Side-chain replacements in a nanobody designed against ribosomal protein uL29

The target was large ribosomal subunit protein uL29 from Candidatus Roizmanbacteria.

Target sequence: MRKIINEIKKKSITELENETVNLRNELAKLKLESAVNQVKDTNIIMKKRKELAVVLTILGQKKEIEKINNLNETS

Starting nanobody, numbered sequentially: QVQLQESGGGLVQAGGSLRLSCTASGRTLALSSVGWFRQAPGKEREFVATVGVILGATDYADSVKGRFTISRDNAKNTVYLQMNSLKPEDTAVYYCAASEGLYLERPSEADYWGQGTQVTVSS

Modelled complex:
């Protein structure tokens, strides 16, 4: 278990959502640069996708917990 | 193909403060984490602090937590280590390190190293 992942999990849903937008924008820029300038960025693009996947996984987990808590409010 | 340049080391009295800088150049988009390690004479290189690209998440060695702060200025490709409440046991050569992987908590995870900067804390 990595301590840095635990630090990411402490971030709010809003902070994590903003990070997904940021990472998707970075991915779009890298893909455009690769297409226009013939830059071989496939390794970097795959790294950014892995970073986005980590954020999306944590975000999904936190939203699942929030959904459960909201259901408990009505019981 | 990343070069790391440290600066800011020196001699300081116990209780004092010092700020180290690490500037990265070259293929910096490949980096996913940057951090600091230190090595005292006769000891192994040890983890001090790291900052990652995901939300700027940080982690610290227990011995420096609360006293040291790592931060990043993406506009300058520069990472800082603010060292407060310095103790003689903080005396070491401080190395900037960078990794293409998400994790930089062990020396074996570093892909790039700086040359090191001496920090000496007198009692």
């Amino acid at each position: 278990m990595r301590k840095i992942i635990n630090e990411i999990k402490k971030k709010s849903i809003t902070e994590l959502e903003n990070e997904t937008v940021n990472l998707r924008n970075e991915l779009a820029k890298l893909k455009l640069e690769s297409a226009v300038n013939q830059v071989k960025d496939t390794n970097i693009i795959m790294k950014k996708r892995k970073e986005l996947a980590v954020v999306l996984t944590i975000l999904g987990q936190k939203k699942e917990i929030e959904k459960i808590n909201n259901l408990n409010e009505t019981s | 193909q990343v070069q790391l340049q440290e600066s800011g080391g020196g001699l300081v009295q116990a209780g004092g403060s010092l700020r180290l800088s690490c500037t990265a150049s070259g293929r910096t988009l490949a980096l996913s984490s940057v951090g600091w390690f230190r090595q005292a004479p006769g000891k192994e290189r040890e983890f001090v602090a790291t900052v990652g690209v995901i939300l700027g998440a940080t982690d610290y060695a227990d011995s420096v937590k609360g006293r040291f702060t790592i931060s990043r200025d993406n506009a300058k490709n520069t990472v800082y280590l603010q060292m407060n409440s310095l103790k003689p046991e903080d005396t070491a050569v401080y190395y900037c390190a960078a990794s293409e992987g998400l994790y930089l908590e062990r020396p074996s995870e570093a892909d790039y190293w700086g040359q090191g900067t001496q920090v000496t804390v007198s009692s």

All structures and binding outcomes described here were predicted by computation, not measured.

The first mutant was Val53→Ser + Leu55→Ala, both in CDR2. Val53 had rested against target Glu51, while Leu55 had contacted target Lys11, Glu15, Leu16 and Glu19, with a backbone hydrogen bond to Glu19. The mutant ranked lower and was discarded. No reliable binding geometry emerged, possibly because both replacements removed nonpolar surface.

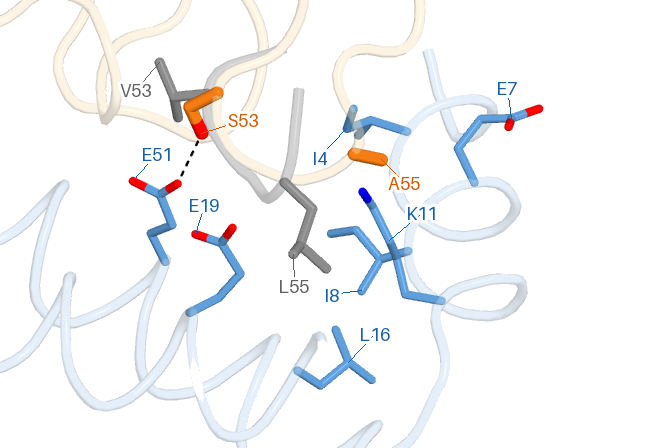
Val53→Ser + Leu55→Ala near target Lys11, Glu19 and Glu51, with old side chains gray, new ones orange and target residues blue. Dashes in these pictures mark polar contacts in a single prediction; a bond that most other predictions lack is treated as absent in the text.

Leu55→Val placed a shorter, branched side chain at the same site beside target Lys11 and Glu19. Predicted binding was much stronger, and this became the working design. Binder Val55 lay against target Ile8, Glu19, Glu51 and Val55. Its neighbor Ile54 moved from target Ile8, Glu51 and Val55 to Asn22 and Leu23, and binder Ser32 gained a hydrogen bond to target Lys48. The compact valine apparently let CDR2 settle differently against the helices, taking over much of the site that Ile54 had occupied.

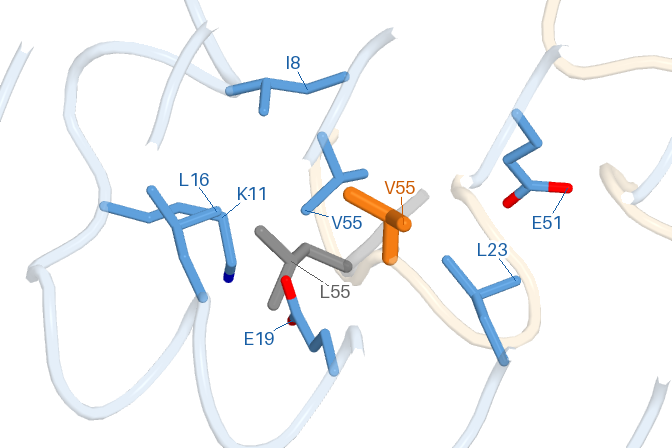
Leu55→Val with target Ile8, Glu19, Glu51 and Val55.

Gly52→Ala + Val55→Leu altered a CDR2 glycine that had no persistent target contact, together with the new valine. The modelled interaction got weaker, so both were dropped. Ala52 made no lasting contact either. Leu55 reached target Leu23 and formed a backbone hydrogen bond to Lys11, but binder Gly56, Ala57 and Leu102 each lost a contact. Given the preceding comparison, leucine was the likelier cause.

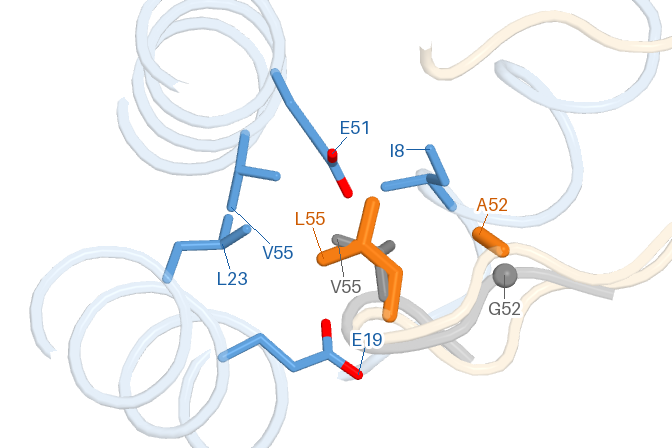
Gly52→Ala + Val55→Leu with target Ile8, Glu19 and Leu23.

In Ile54→Arg + Glu100→Leu, the isoleucine had contacted target Asn22, Leu23 and Glu26, while the CDR3 glutamate had touched target Ile44 and formed a salt bridge with Lys47. This pair ranked far lower. Arg54 paired with target Glu26 but also approached the like charge of Lys48, Leu100 could not retain its predecessor's salt bridge, and binder Val55 lost part of its packing. Either replacement could have been responsible.

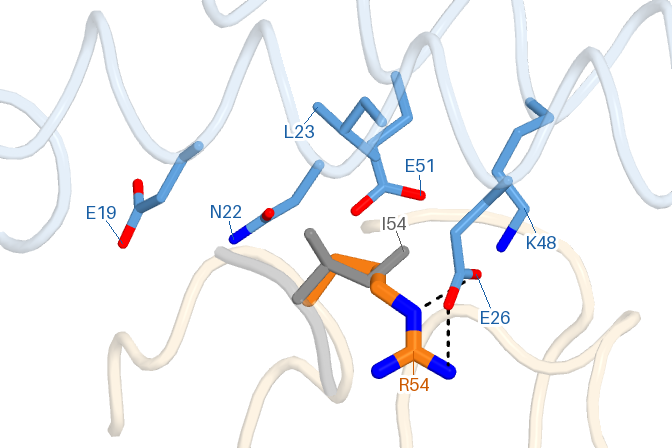
Ile54→Arg with target Leu23, Glu26 and Lys48.

Leu29→Thr + Leu102→Asp exchanged two leucines for polar residues. Leu29, in CDR1, had lain against target Lys29 and Leu30, its backbone hydrogen-bonded to Lys48, and Leu102, in CDR3, had covered target Ile8, Glu51 and Val54. The combination was predicted to be strongly deleterious, and the nanobody could not be placed with confidence. An aspartate facing nonpolar residues and a glutamate was a plausible liability, although it was not tested alone.

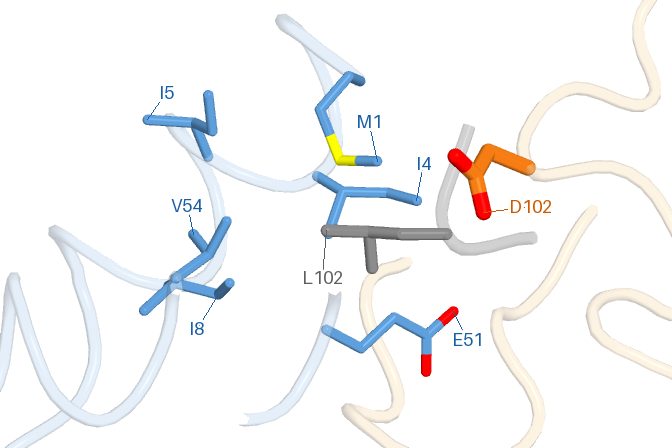
Leu102→Asp with target Ile8, Glu51 and Val54.

The next mutant was Arg27→Tyr + Tyr103→Arg + Glu105→Ser. Arg27, in CDR1, had formed salt bridges with target Glu33 and Asp41. In CDR3, Tyr103 had covered target Arg2, Ile4 and Ile5, and Glu105 had paired with Arg2 and hydrogen-bonded to the Ile4 backbone. Predicted binding was much weaker, with no dependable model of the complex. Removing complementary charges while adding a positive one near target Arg2 may have contributed.

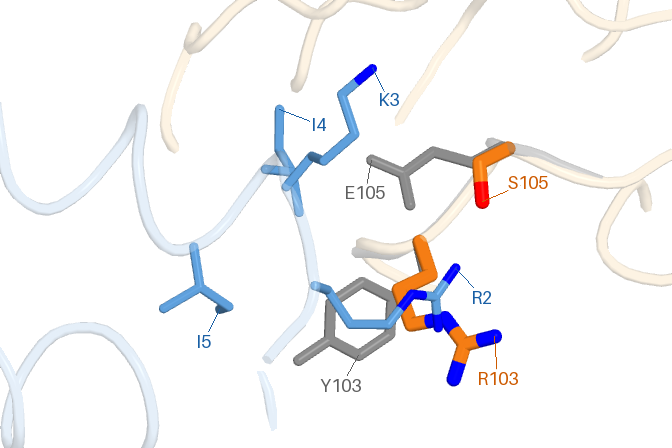
Tyr103→Arg + Glu105→Ser laid onto the working design's pose, with target Arg2, Ile4 and Ile5.

Leu29→Thr + Leu31→Phe + Glu109→Tyr changed the leucine beside target Lys29 and Leu30, another whose backbone bonded to target Lys48, and a CDR3 glutamate paired with target Arg2. It ranked far below the working design, and its orientation was uncertain. Tyrosine could not supply the salt bridge, but the three effects could not be separated.

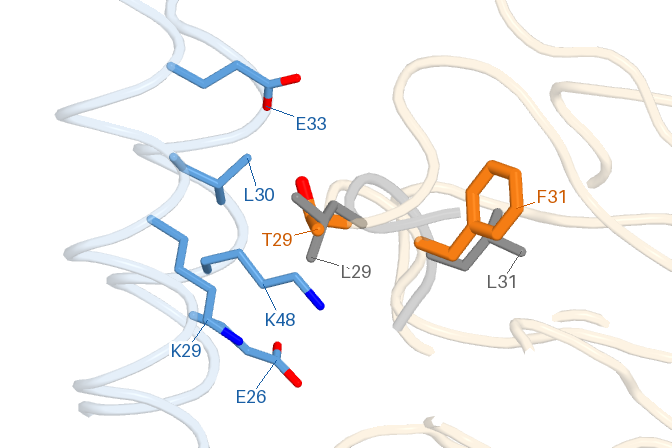
Leu29→Thr + Leu31→Phe with target Lys29, Leu30 and Lys48.

Leu29→Ser, tested alone, shortened the side chain that met target Lys29 and Leu30. It was predicted to be neutral and was not adopted. Ser29 only grazed target Glu26, Leu30, Glu33 and Lys48, while binder Ile54, Glu100 and Glu105 gained packing contacts. The leucine's bulk therefore seemed dispensable.

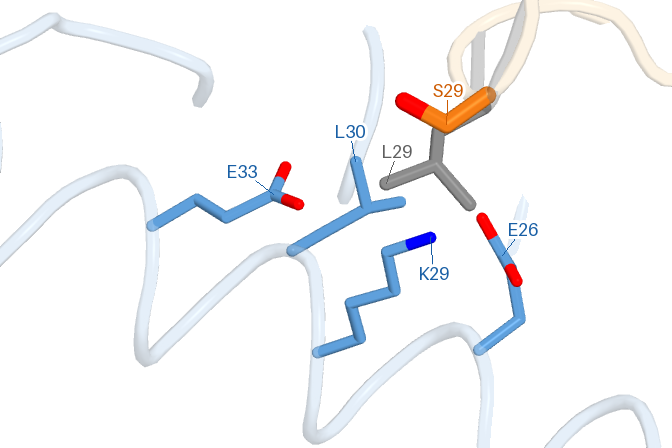
Leu29→Ser with target Glu26, Lys29, Leu30 and Glu33.

Tyr103→Ala + Glu105→Gln returned to the CDR3 residues that engaged target Arg2, Ile4 and Ile5. The modelled interaction got much weaker, and no convincing arrangement was found. Alanine lacked the ring and glutamine lacked the charge, so the loop probably lost both packing and electrostatic attraction.

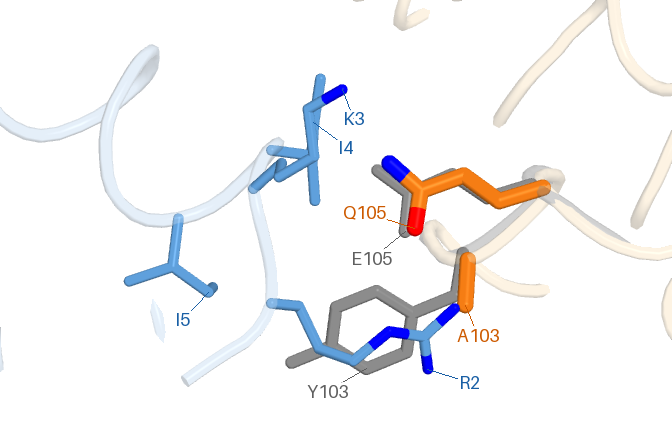
Tyr103→Ala + Glu105→Gln superimposed on the working design's pose, with target Arg2, Ile4 and Ile5.

Val55→Leu + Ala57→Val + Arg106→Glu involved the valine beside target Ile8 and Glu19, a CDR2 alanine touching target Ile4, Glu7 and Ile8, and a CDR3 arginine near the like-charged target Arg2. This mutant ranked far lower. Val57 kept the alanine's partners, and Glu106 found no stable partner. Leu55 returned to target Lys11 and Glu15, and binder Ile54 resumed its starting contacts, suggesting that leucine had undone the earlier rearrangement of CDR2.

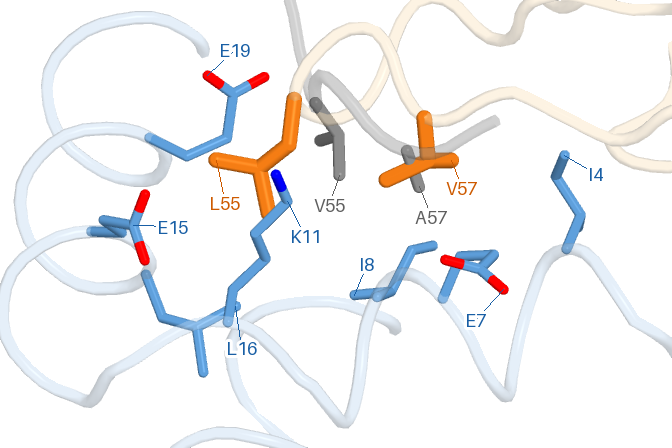
Val55→Leu + Ala57→Val with target Ile4, Ile8, Lys11 and Glu19.

Leu29→Ser + Asp59→Leu combined the serine replacement beside target Lys29 and Leu30 with a change to the CDR2 aspartate that had formed a salt bridge with target Lys3. Predicted binding was stronger, and both entered the working design. Ser29 again made only glancing contacts, whereas Leu59 packed against target Lys3 and Ile4. Because the serine alone had been neutral, the gain probably came from Leu59, whose nonpolar contact may have outweighed the lost charge pair.

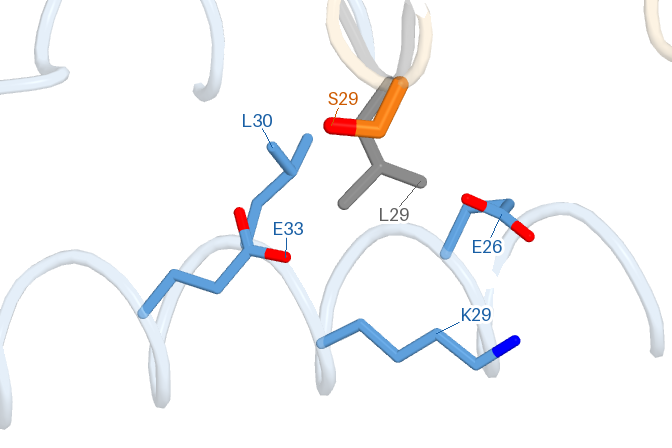
Leu29→Ser with target Glu26, Lys29, Leu30 and Glu33.

Tyr103→Ser changed only the residue covering target Arg2, Ile4 and Ile5. It was predicted to be highly deleterious, leaving the binding mode unresolved. The large ring was probably needed to shield the two isoleucines, and its loss could also have accounted for the earlier results with arginine and alanine here.

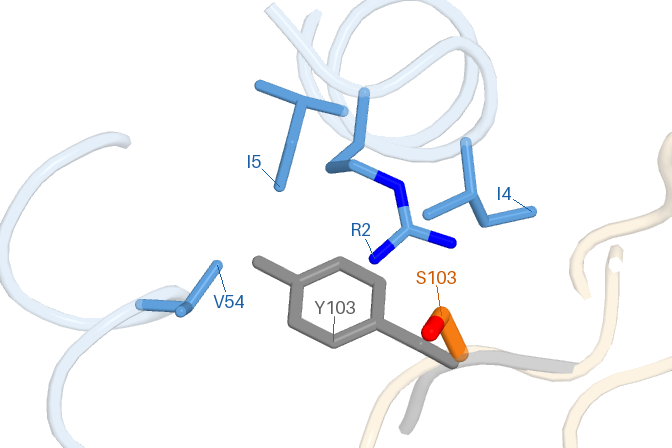
Tyr103→Ser overlaid on the working design's pose, with target Arg2, Ile4 and Ile5.

Ala30→Ser + Ile54→Val modified a CDR1 contact with target Ile44 and the CDR2 contact with target Asn22, Leu23 and Glu26. The ranking was essentially unchanged, and the working design stayed as it was. Ser30 still touched target Ile44, and binder Val54 kept Asn22 and Leu23 but lost Glu26. Both replacements appeared conservative enough to preserve the main packing.

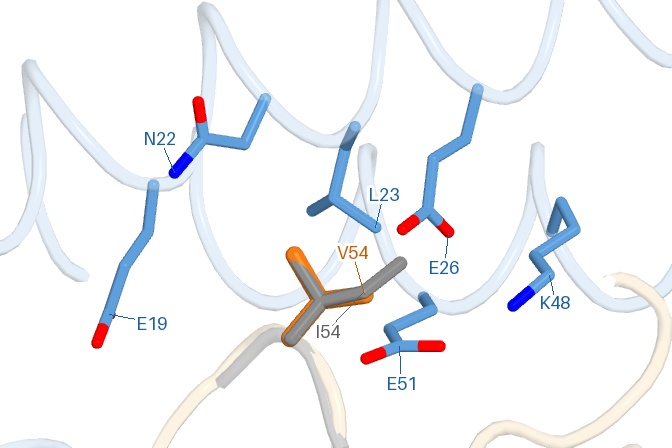
Ile54→Val with target Asn22, Leu23 and Glu26.

Ala30→Ser + Gly52→Leu + Ile54→Val repeated that pair and added a side chain at the glycine, which had no regular target partner. The mutant ranked higher, and all three replacements were carried forward. Leu52 reached target Ile4 and Ile8. Binder Arg27 gained a hydrogen bond to the backbone of target Leu30, and Ser29 gained one to target Glu26, although binder Ser32 and Val55 lost some contacts. Since the pair alone had been neutral, the gain pointed to Leu52, which probably filled a nonpolar gap that alanine had been too short to span.

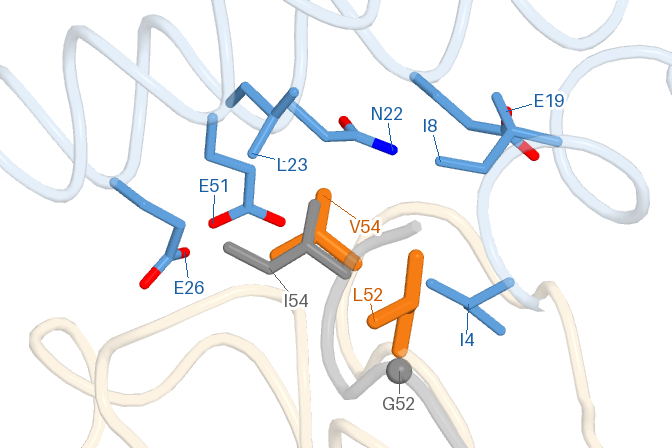
Gly52→Leu + Ile54→Val with target Ile4, Ile8, Asn22 and Leu23.

Arg27→Tyr + Ser29→Leu + Leu31→Phe altered CDR1, where Arg27 had paired with target Glu33 and Asp41, Ser29 had hydrogen-bonded to target Glu26, and the backbones of Ser29 and Leu31 had bonded to target Lys48. The modelled interaction got weaker, and the mutant was set aside. Tyr27 lay against target Leu30 and Glu33 without salt bridges, Leu29 contacted only target Lys29, and Phe31 kept its backbone bond. The lost polar interactions were a likely explanation, though no single replacement was isolated.

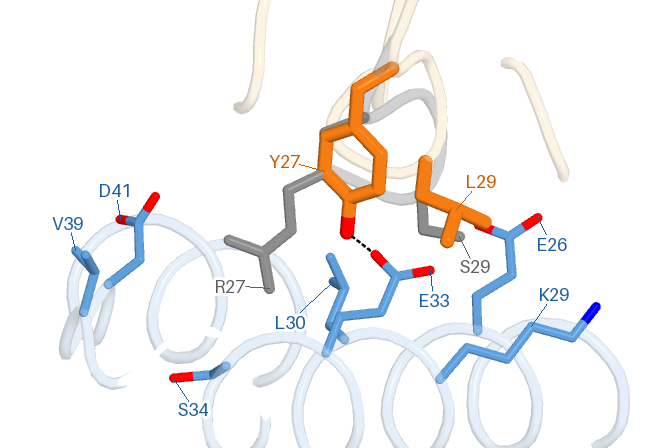
Arg27→Tyr + Ser29→Leu with target Glu26, Leu30, Glu33 and Asp41.

Ser30→Leu enlarged the residue touching target Ile44. Predicted binding was weaker, so serine was retained. The leucine still contacted Ile44, but binder Arg27 lost its hydrogen bond to target Leu30 and its packing against Asp41, while Ser29 switched from target Glu26 to Glu33. The extra bulk may have displaced CDR1 at a site that accommodated alanine or serine.

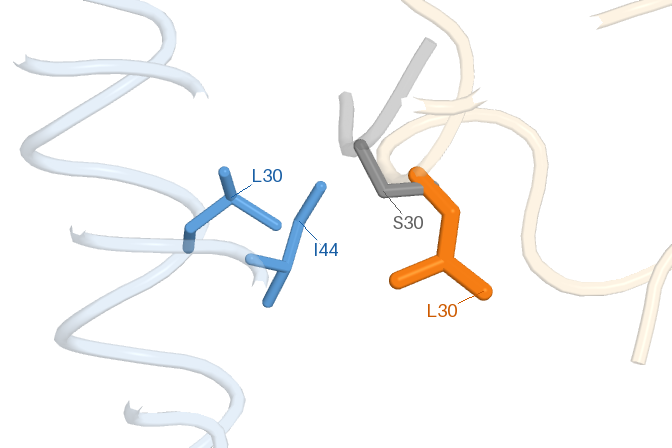
Ser30→Leu with target Leu30 and Ile44.

The best design carried Leu29→Ser + Ala30→Ser + Gly52→Leu + Ile54→Val + Leu55→Val + Asp59→Leu. It ranked far higher than the starting nanobody, and its interface was predicted with confidence.

Final sequence: QVQLQESGGGLVQAGGSLRLSCTASGRTSSLSSVGWFRQAPGKEREFVATVLVVVGATLYADSVKGRFTISRDNAKNTVYLQMNSLKPEDTAVYYCAASEGLYLERPSEADYWGQGTQVTVSS

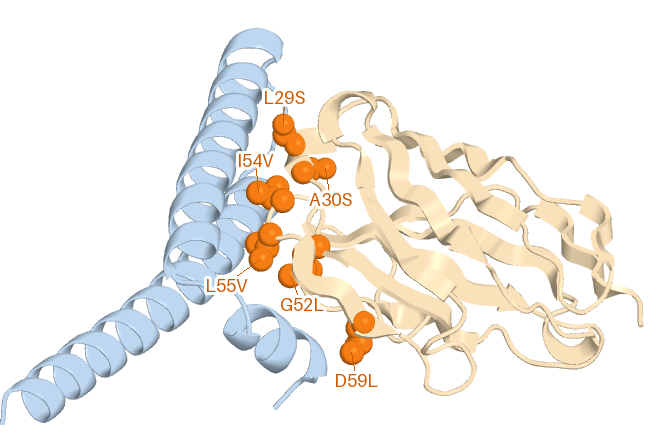
The final complex, with the target pale blue, the binder pale orange and side chains that differ from the start as orange spheres.

Overall, the predictions favored nonpolar coverage of target Ile4, Ile5 and Ile8 and the surface around them. The best-supported binder choices were the aromatic Tyr103, the compact Val55, and leucines at positions 52 and 59. Binder position 54 accepted isoleucine or valine against target Asn22 and Leu23, and Leu102 covered target Glu51 and Val54. Small side chains suited positions 29 and 30, although leucine had also been tolerated at 29.

The favored models also matched charges, pairing binder Arg27 with target Glu33 and Asp41, binder Glu100 with target Lys47, and binder Glu105 and Glu109 with target Arg2. These residues, like Leu102, were changed only in combinations, so their individual importance remained uncertain. The predictions argued against removing the ring at position 103, placing leucine at 30 or 55, and combining replacements that broke these salt bridges or put aspartate at 102.